# A nanobody on the strands of a Thermicanus WYL domain-containing protein

The surface covered in this study belongs to a WYL domain-containing protein from Thermicanus. It consists mostly of β-strands, with exposed leucine and isoleucine side chains among polar and charged neighbours. The binder is a 124-residue nanobody. All structures and binding effects described here come from computation, not experiment.

Target sequence: MRVLLRKALSQQRPIEVIYLDEKGLLTQRVIQVYHFDETHLFGYCFLRREPRTFRLDRILAMTETGKKRSKKIPV

Starting nanobody: QVQLQESGGGLVQAGGSLRLSCAASGRTDSLFAMGWFRQAPGKEREFVAAVILSFDLAYYADSVKGRFTISRDNAKNTVFLQMNSLKPEDTAVYYCAGEESGEFYVSNGNFKYWGKGTQVTVSS

Co-folded model of the target and the binder:
Amino acid sequence: MRVLLRKALSQQRPIEVIYLDEKGLLTQRVIQVYHFDETHLFGYCFLRREPRTFRLDRILAMTETGKKRSKKIPV
Amino acid sequence: QVQLQESGGGLVQAGGSLRLSCAASGRTDSLFAMGWFRQAPGKEREFVAAVILSFDLAYYADSVKGRFTISRDNAKNTVFLQMNSLKPEDTAVYYCAGEESGEFYVSNGNFKYWGKGTQVTVSS
């Protein structure tokens, strides 16, 4: 996860994520990453059209934009 | 415009294994997720497992995690549910479901397309 986030920041490319919010809603989102730390990602969410903060432990999958490859993430 | 057909149900002893199949036909390229729900007599339908097709990401209910594995055959638009270490409480009709939107609630599973179901019976 951190390697992909650092790459997205350096390349200024959006990422695609599968995010599970605290209400149990699973969504696909495209995010332009602004910064991240050990627990959170801050970025522009194209689904909601606004900047938002995301918990890293709620990101079930992450990939580079435009290409969706399988990634096993135990939940 | 998606049709789902389950197969592979049957009778199995506790501790045994069973593999369910769900063949999807029609406009299957519109699907975001496919998954499995189950309903025991007198109980509400409950979520079992789903795969997010574009990510090949599996998500499981806590009650089956570590025992069940969802997988797929992309060439045949088929999703499988490998059920291991089966228990009598796994006895239910298992339904295949499909969803087109990029979101769903994992608890209630408001999926758009449903199969007719296949019976799984686990004897003690």

Numbering is sequential along each chain, with no antibody scheme applied. The nanobody's Phe32 (CDR1) and Ile52, Phe55, Leu57 and Tyr59 (CDR2) cover a patch that includes target Ile18, Leu20, Leu26 and Leu60. CDR3 runs alongside the target, its Gly102, Phe104 and Val106 making backbone hydrogen bonds to target Gln28, Leu26 and Gly24, respectively.

Each step makes a replacement in the template, the best nanobody so far, and is judged against it.

## 1. Gly102Arg

Gly102Arg in CDR3 brings a large predicted gain. Glycine offers target Gln28 only a backbone hydrogen bond. Arginine keeps it and adds a side chain that lies against Gln28 and hydrogen-bonds to it. Elsewhere, binder Glu103 and Tyr105 reach target Leu25 and Lys23, respectively, while binder Phe55 leaves target Met62 and binder Val106 eases off target Gly24. Added contact and a less flexible backbone may both contribute. This variant becomes the template.

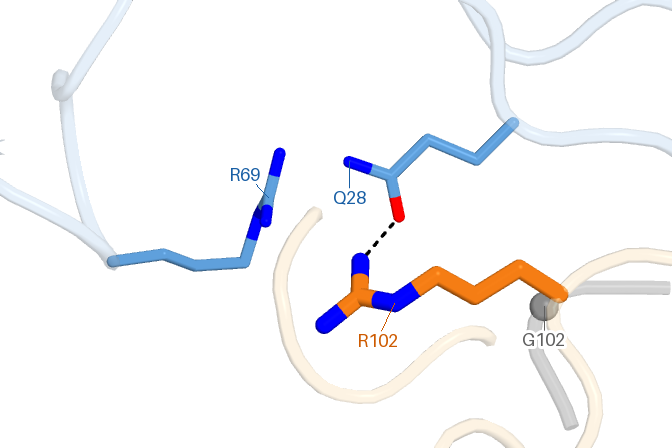
Gly102Arg beside target Gln28 and Arg69, with the old side chain gray, the new one orange and target residues blue. Only one of the repeated predictions is pictured each time, with dashes for its possible hydrogen bonds; some don't hold up in repeat predictions, and the text doesn't count them.

## 2. Tyr59Asn

With Tyr59Asn in CDR2, the nanobody is predicted to bind much more weakly. The tyrosine ring rests on target Leu20, which the short, polar asparagine only grazes. The leucine probably needs a broad covering surface, and Tyr59 stays.

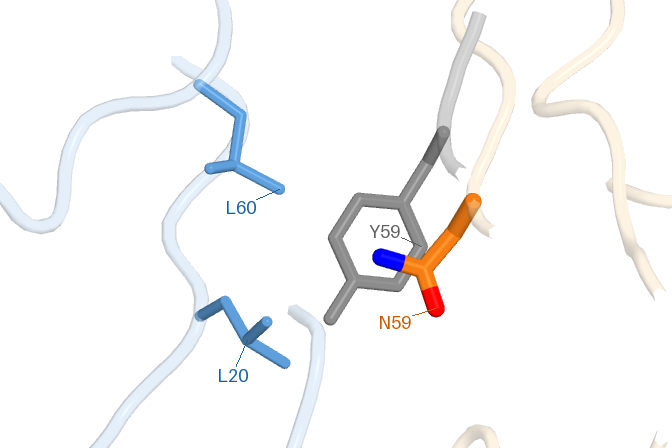
Tyr59Asn with target Leu20 and Leu60.

## 3. Ile52Ser

Ile52Ser, also in CDR2, makes the nanobody far less likely to bind, by the model. Isoleucine bridges target Ile18 and Leu26, whereas the serine variant cannot be reliably placed on the target. A small hydroxyl group presumably leaves these nonpolar side chains poorly covered.

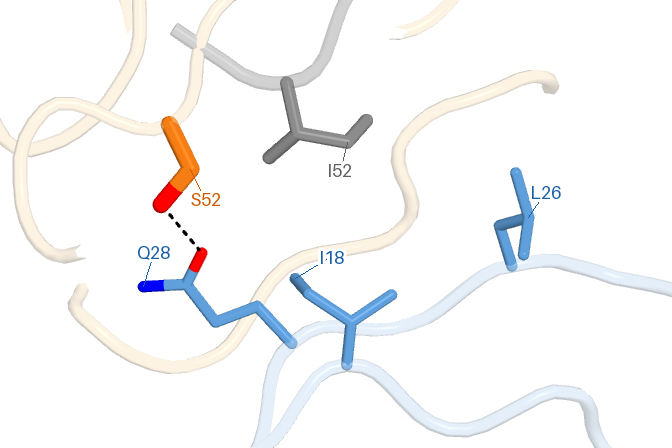
Ile52Ser with target Ile18, Leu26 and Gln28.

## 4. Asp29Ser

Asp29Ser in CDR1 leaves predicted binding essentially unchanged. Neither residue makes lasting contact with the target, so the charge here seems to matter little. The template keeps aspartate.

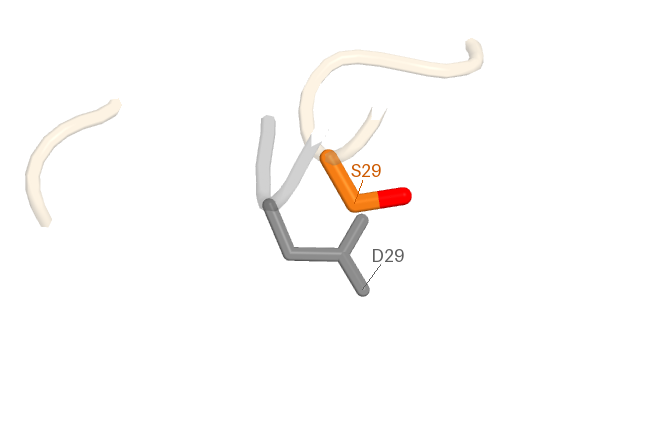
Asp29Ser, with no target residue near enough to draw.

## 5. Leu57Glu

A large predicted loss follows Leu57Glu in CDR2. Leucine nestles against target Ile18, Leu60 and Ala61; with glutamate, the model finds no dependable arrangement of the complex. Burying a carboxylate among nonpolar groups strips away its water without supplying a partner, which may explain the result.

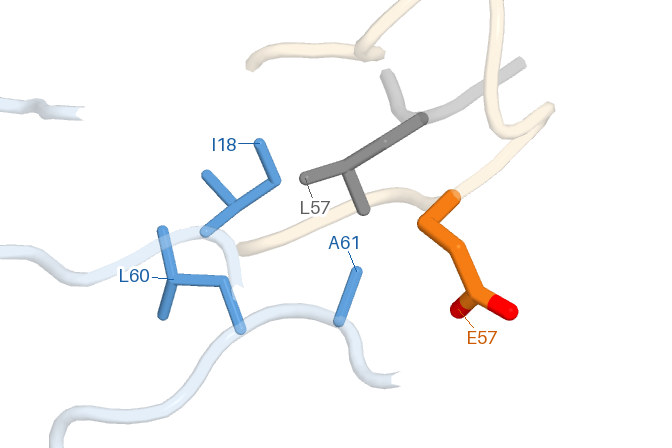
Leu57Glu with target Ile18, Leu60 and Ala61.

## 6. Phe104Lys

The CDR3 variant Phe104Lys is predicted to bind far more weakly. Phenylalanine engages target Leu26 through both a backbone hydrogen bond and close packing. Lysine could in principle make the same backbone bond, yet the variant's position is uncertain, suggesting that the ring helps hold this segment in place.

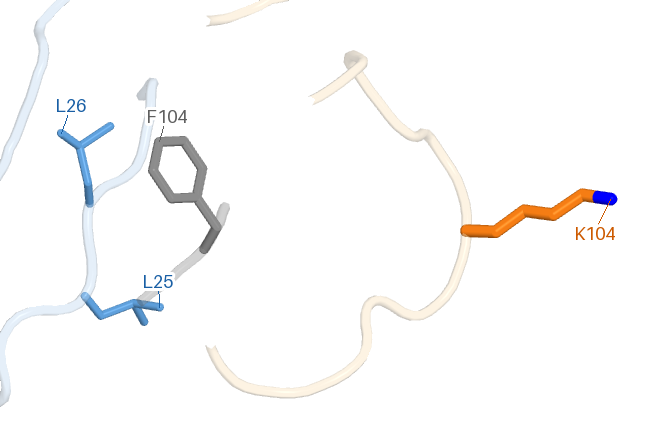
Phe104Lys laid onto the template's pose, with target Leu25 and Leu26.

## 7. Ser54Tyr

Ser54Tyr in CDR2 is less likely to bind, by the model. Serine just brushes target Gln28, while tyrosine reaches out to hydrogen-bond with the backbone of target Lys68. These contacts do not explain the loss, but they show that a new hydrogen bond need not improve a design.

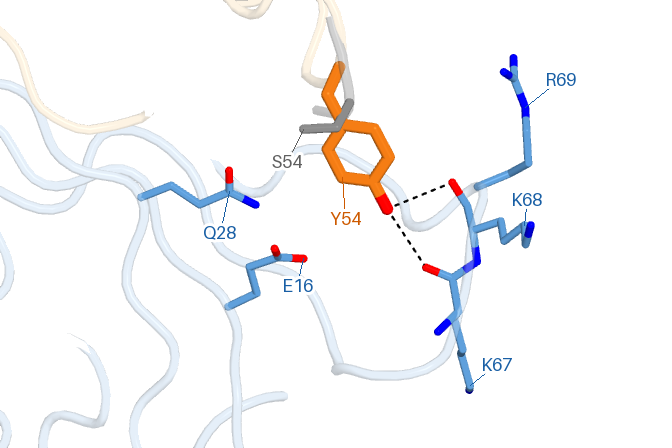
Ser54Tyr with target Glu16, Gln28, Lys67, Lys68 and Arg69.

## 8. Leu57Ile

Leu57Ile gives neither a predicted gain nor a loss. Isoleucine retains the contacts with target Leu60 and Ala61, though not with Ile18. Set beside the glutamate result, this suggests that nonpolar character matters more here than exact branching. Leucine remains in the template.

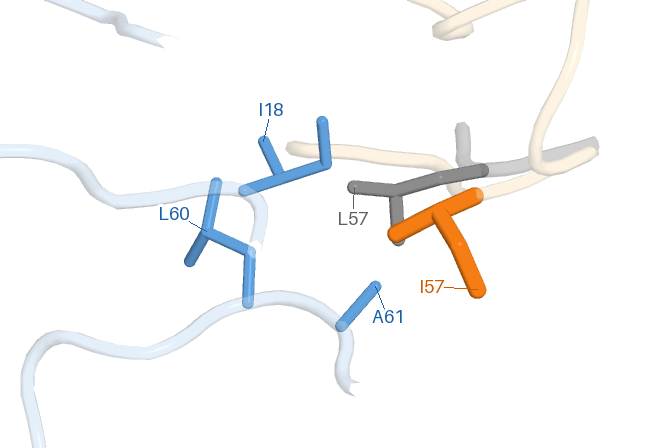
Leu57Ile with target Ile18, Leu60 and Ala61.

## 9. Phe55Leu

Phe55Leu in CDR2 produces a large predicted loss. The ring spreads over target Glu16, Ile18, Gln28, Ala61 and Thr63, and the leucine variant has no well-defined position on the target. Since leucine is also hydrophobic, the site appears to call for the size or flatness of a ring.

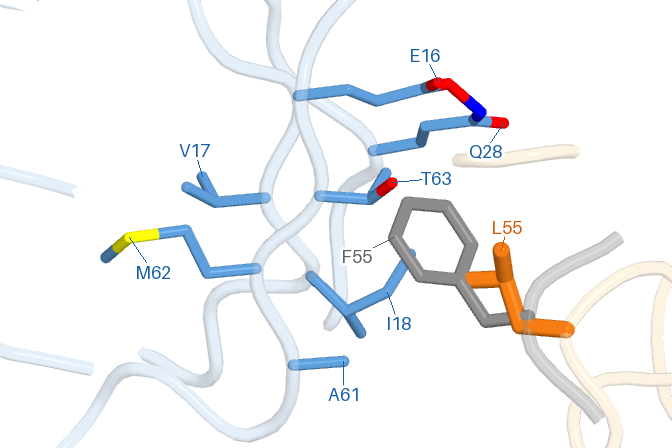
Phe55Leu with target Glu16, Val17, Ile18, Gln28, Ala61, Met62 and Thr63.

## 10. Arg102Glu

After Arg102Glu, the nanobody is predicted to bind more weakly. It also sits differently: in place of arginine's contacts with target Gln28, glutamate hydrogen-bonds to target His40, lies against His40 and Arg55, and makes a backbone hydrogen bond with target Thr53. A negative charge may suit the original site poorly, though the changed pose makes the cause hard to isolate.

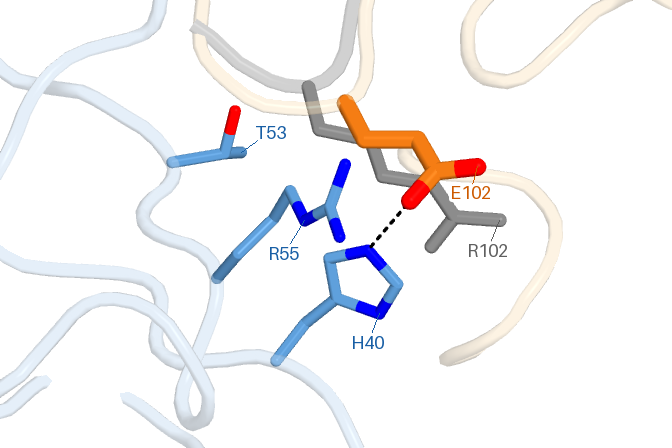
Arg102Glu with target His40, Thr53 and Arg55, the old binder laid onto the new pose.

## 11. Ser54Asp

With Ser54Asp, the nanobody is about as likely to bind as the template, by the model. Serine's faint contact with target Gln28 disappears, and aspartate finds no regular partner. This peripheral position seems to accept a small polar residue more readily than tyrosine. Serine is retained.

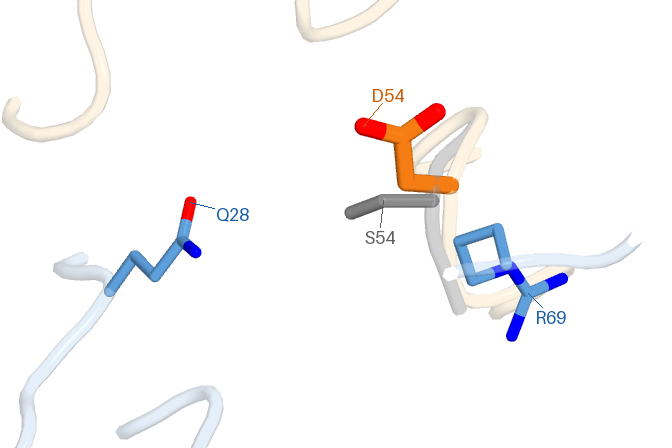
Ser54Asp with target Gln28 and Arg69.

## 12. Arg102Thr

Arg102Thr is predicted to bind about as tightly as the template. Threonine preserves the backbone hydrogen bond and the packing against target Gln28, but lacks arginine's additional hydrogen bond. Neither that bond nor the positive charge therefore seems essential. The advantage over glycine more plausibly comes from a side chain that rests on Gln28 while the backbone stays paired. Arginine stays.

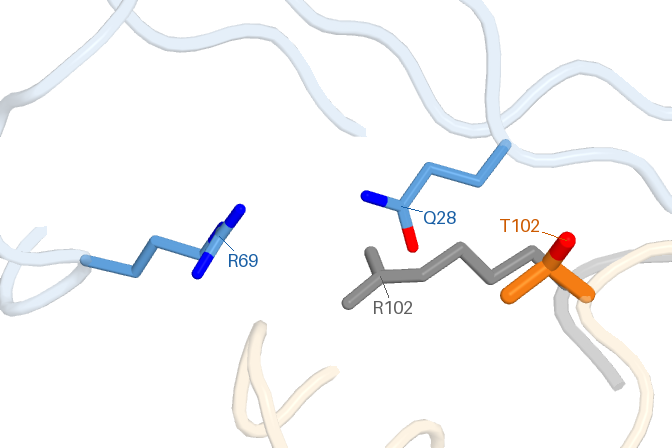
Arg102Thr with target Gln28 and Arg69.

## 13. Phe104Gln

Phe104Gln leaves the nanobody much less likely to bind, by the model. Without the phenylalanine that lies on target Leu26 and pairs with its backbone, the complex again cannot be modelled with confidence. Glutamine is neutral, so lysine's charge is unlikely to be the whole explanation in step 6; both replacements remove a large nonpolar ring.

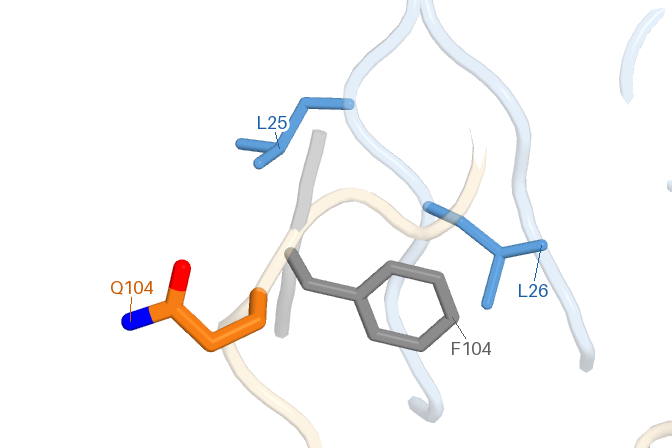
Phe104Gln laid onto the template's pose, with target Leu25 and Leu26.

## 14. Tyr105Val

Tyr105Val in CDR3 results in a predicted loss. Tyrosine stretches along target Lys23, Gly24 and Leu25, whereas valine reaches only Leu25. The shorter side chain probably gives up useful cover over the target's loop and the adjoining strand.

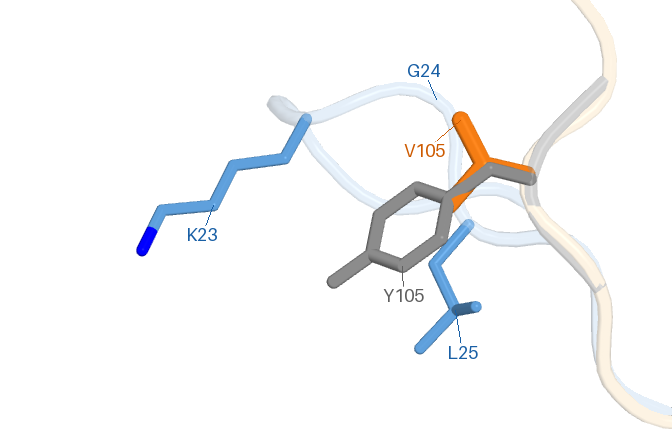
Tyr105Val with target Lys23, Gly24 and Leu25.

## 15. Glu103Arg

Reversing a CDR3 charge with Glu103Arg gives a nanobody predicted to bind more weakly. Both side chains lie against target Leu25 and Thr27, but only glutamate forms a salt bridge with target Arg48. Losing that pairing, and bringing like charges together, is the likely cost.

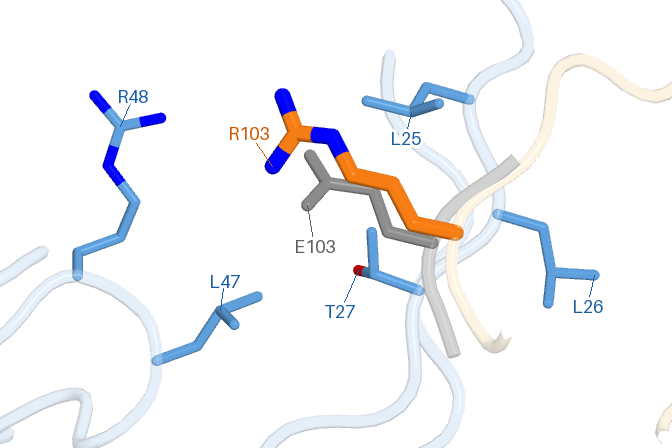
Glu103Arg with target Leu25, Leu26, Thr27, Leu47 and Arg48.

## 16. Phe32Ile

The CDR1 replacement Phe32Ile carries a large predicted loss. Phenylalanine touches target Ile18, Leu26 and Gln28, and with isoleucine the nanobody's placement becomes unreliable. As at binder position 55, a smaller aliphatic group seems unable to fill the space of a ring.

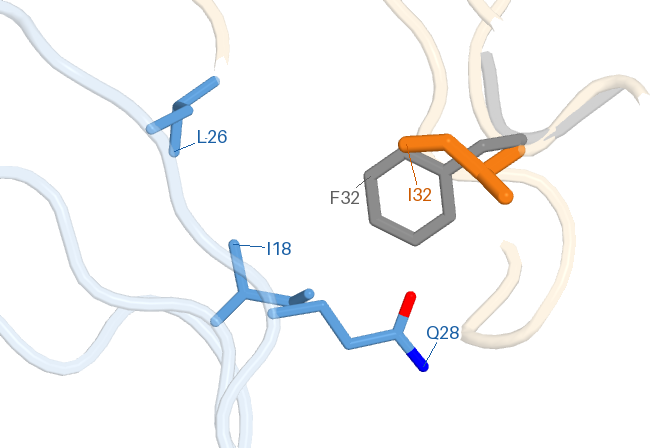
Phe32Ile with target Ile18, Leu26 and Gln28.

## 17. Asn110Gly

Asn110Gly in CDR3 makes the nanobody more likely to bind, by the model. Neither residue is in sustained contact with the target, so the contacts offer no explanation. Glycine permits unusual backbone angles and might help the loop settle, but that is conjecture. This variant becomes the template.

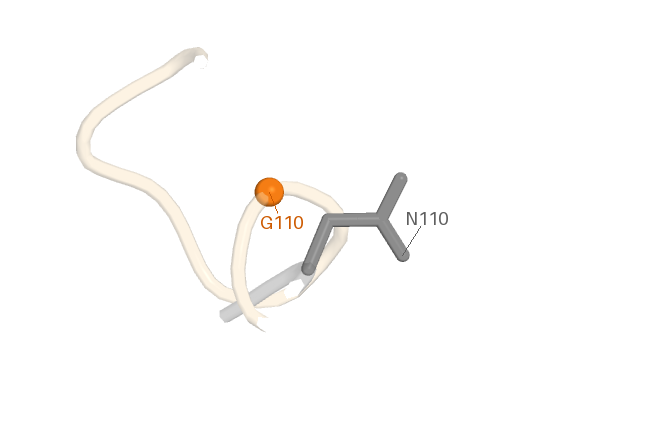
Asn110Gly, with no target residue near enough to draw.

## 18. Glu103Tyr

With Glu103Tyr, binding is predicted to be much weaker. Tyrosine keeps the contacts with target Leu25 and Thr27 and adds Leu47, but forfeits the salt bridge to target Arg48. Both replacements of Glu103 thus point to the value of its charge, although the contacts do not explain why this loss is so large. Glutamate stays.

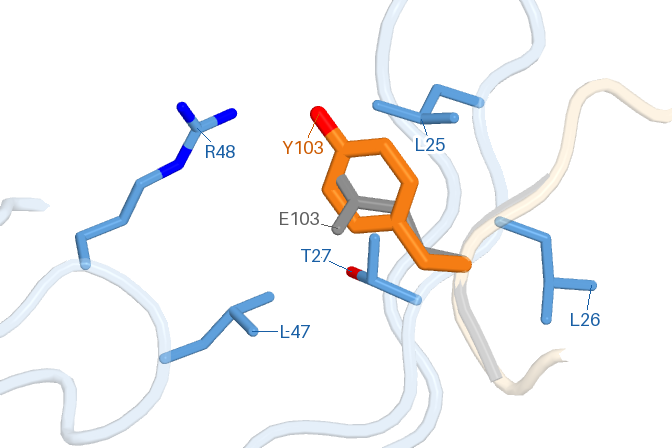
Glu103Tyr with target Leu25, Leu26, Thr27, Leu47 and Arg48.

## The resulting nanobody

The best design carries Gly102Arg+Asn110Gly. It is predicted to bind much more tightly than the starting nanobody, and its interface is modelled with confidence.

Final sequence: QVQLQESGGGLVQAGGSLRLSCAASGRTDSLFAMGWFRQAPGKEREFVAAVILSFDLAYYADSVKGRFTISRDNAKNTVFLQMNSLKPEDTAVYYCAGEESREFYVSNGGFKYWGKGTQVTVSS

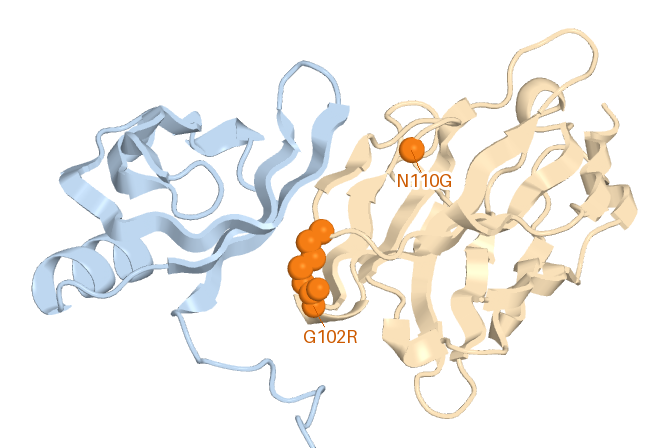
The whole final complex, with the target pale blue, the binder pale orange and the side chains that differ from the start as orange spheres.

## What this target wants

The predictions favor generous nonpolar cover over the exposed strands. On the binder, this means aromatic rings at 32, 55 and 59, isoleucine at 52, and leucine or isoleucine at 57, together covering target Ile18, Leu20, Leu26, Gln28, Leu60 and Ala61.

They also favor a CDR3 whose backbone pairs with target Gly24, Leu26 and Gln28, supported by suitable side chains. Binder position 102 takes arginine or threonine against target Gln28, Glu103 pairs with target Arg48, Phe104 covers target Leu26, and Tyr105 extends toward target Lys23. Binder Val106 contributes to the pairing but is untested. Away from the contact surface, glycine is preferred to asparagine at binder position 110, while 29 and 54 tolerate the small polar replacements tried.

The predictions argue against polar or charged residues at binder positions 52, 57, 59 and 104, against exchanging the interface rings for smaller aliphatic groups, and against glutamate at 102 or tyrosine at 54. They also favor keeping the negative charge at 103, even when a replacement touches more of the target.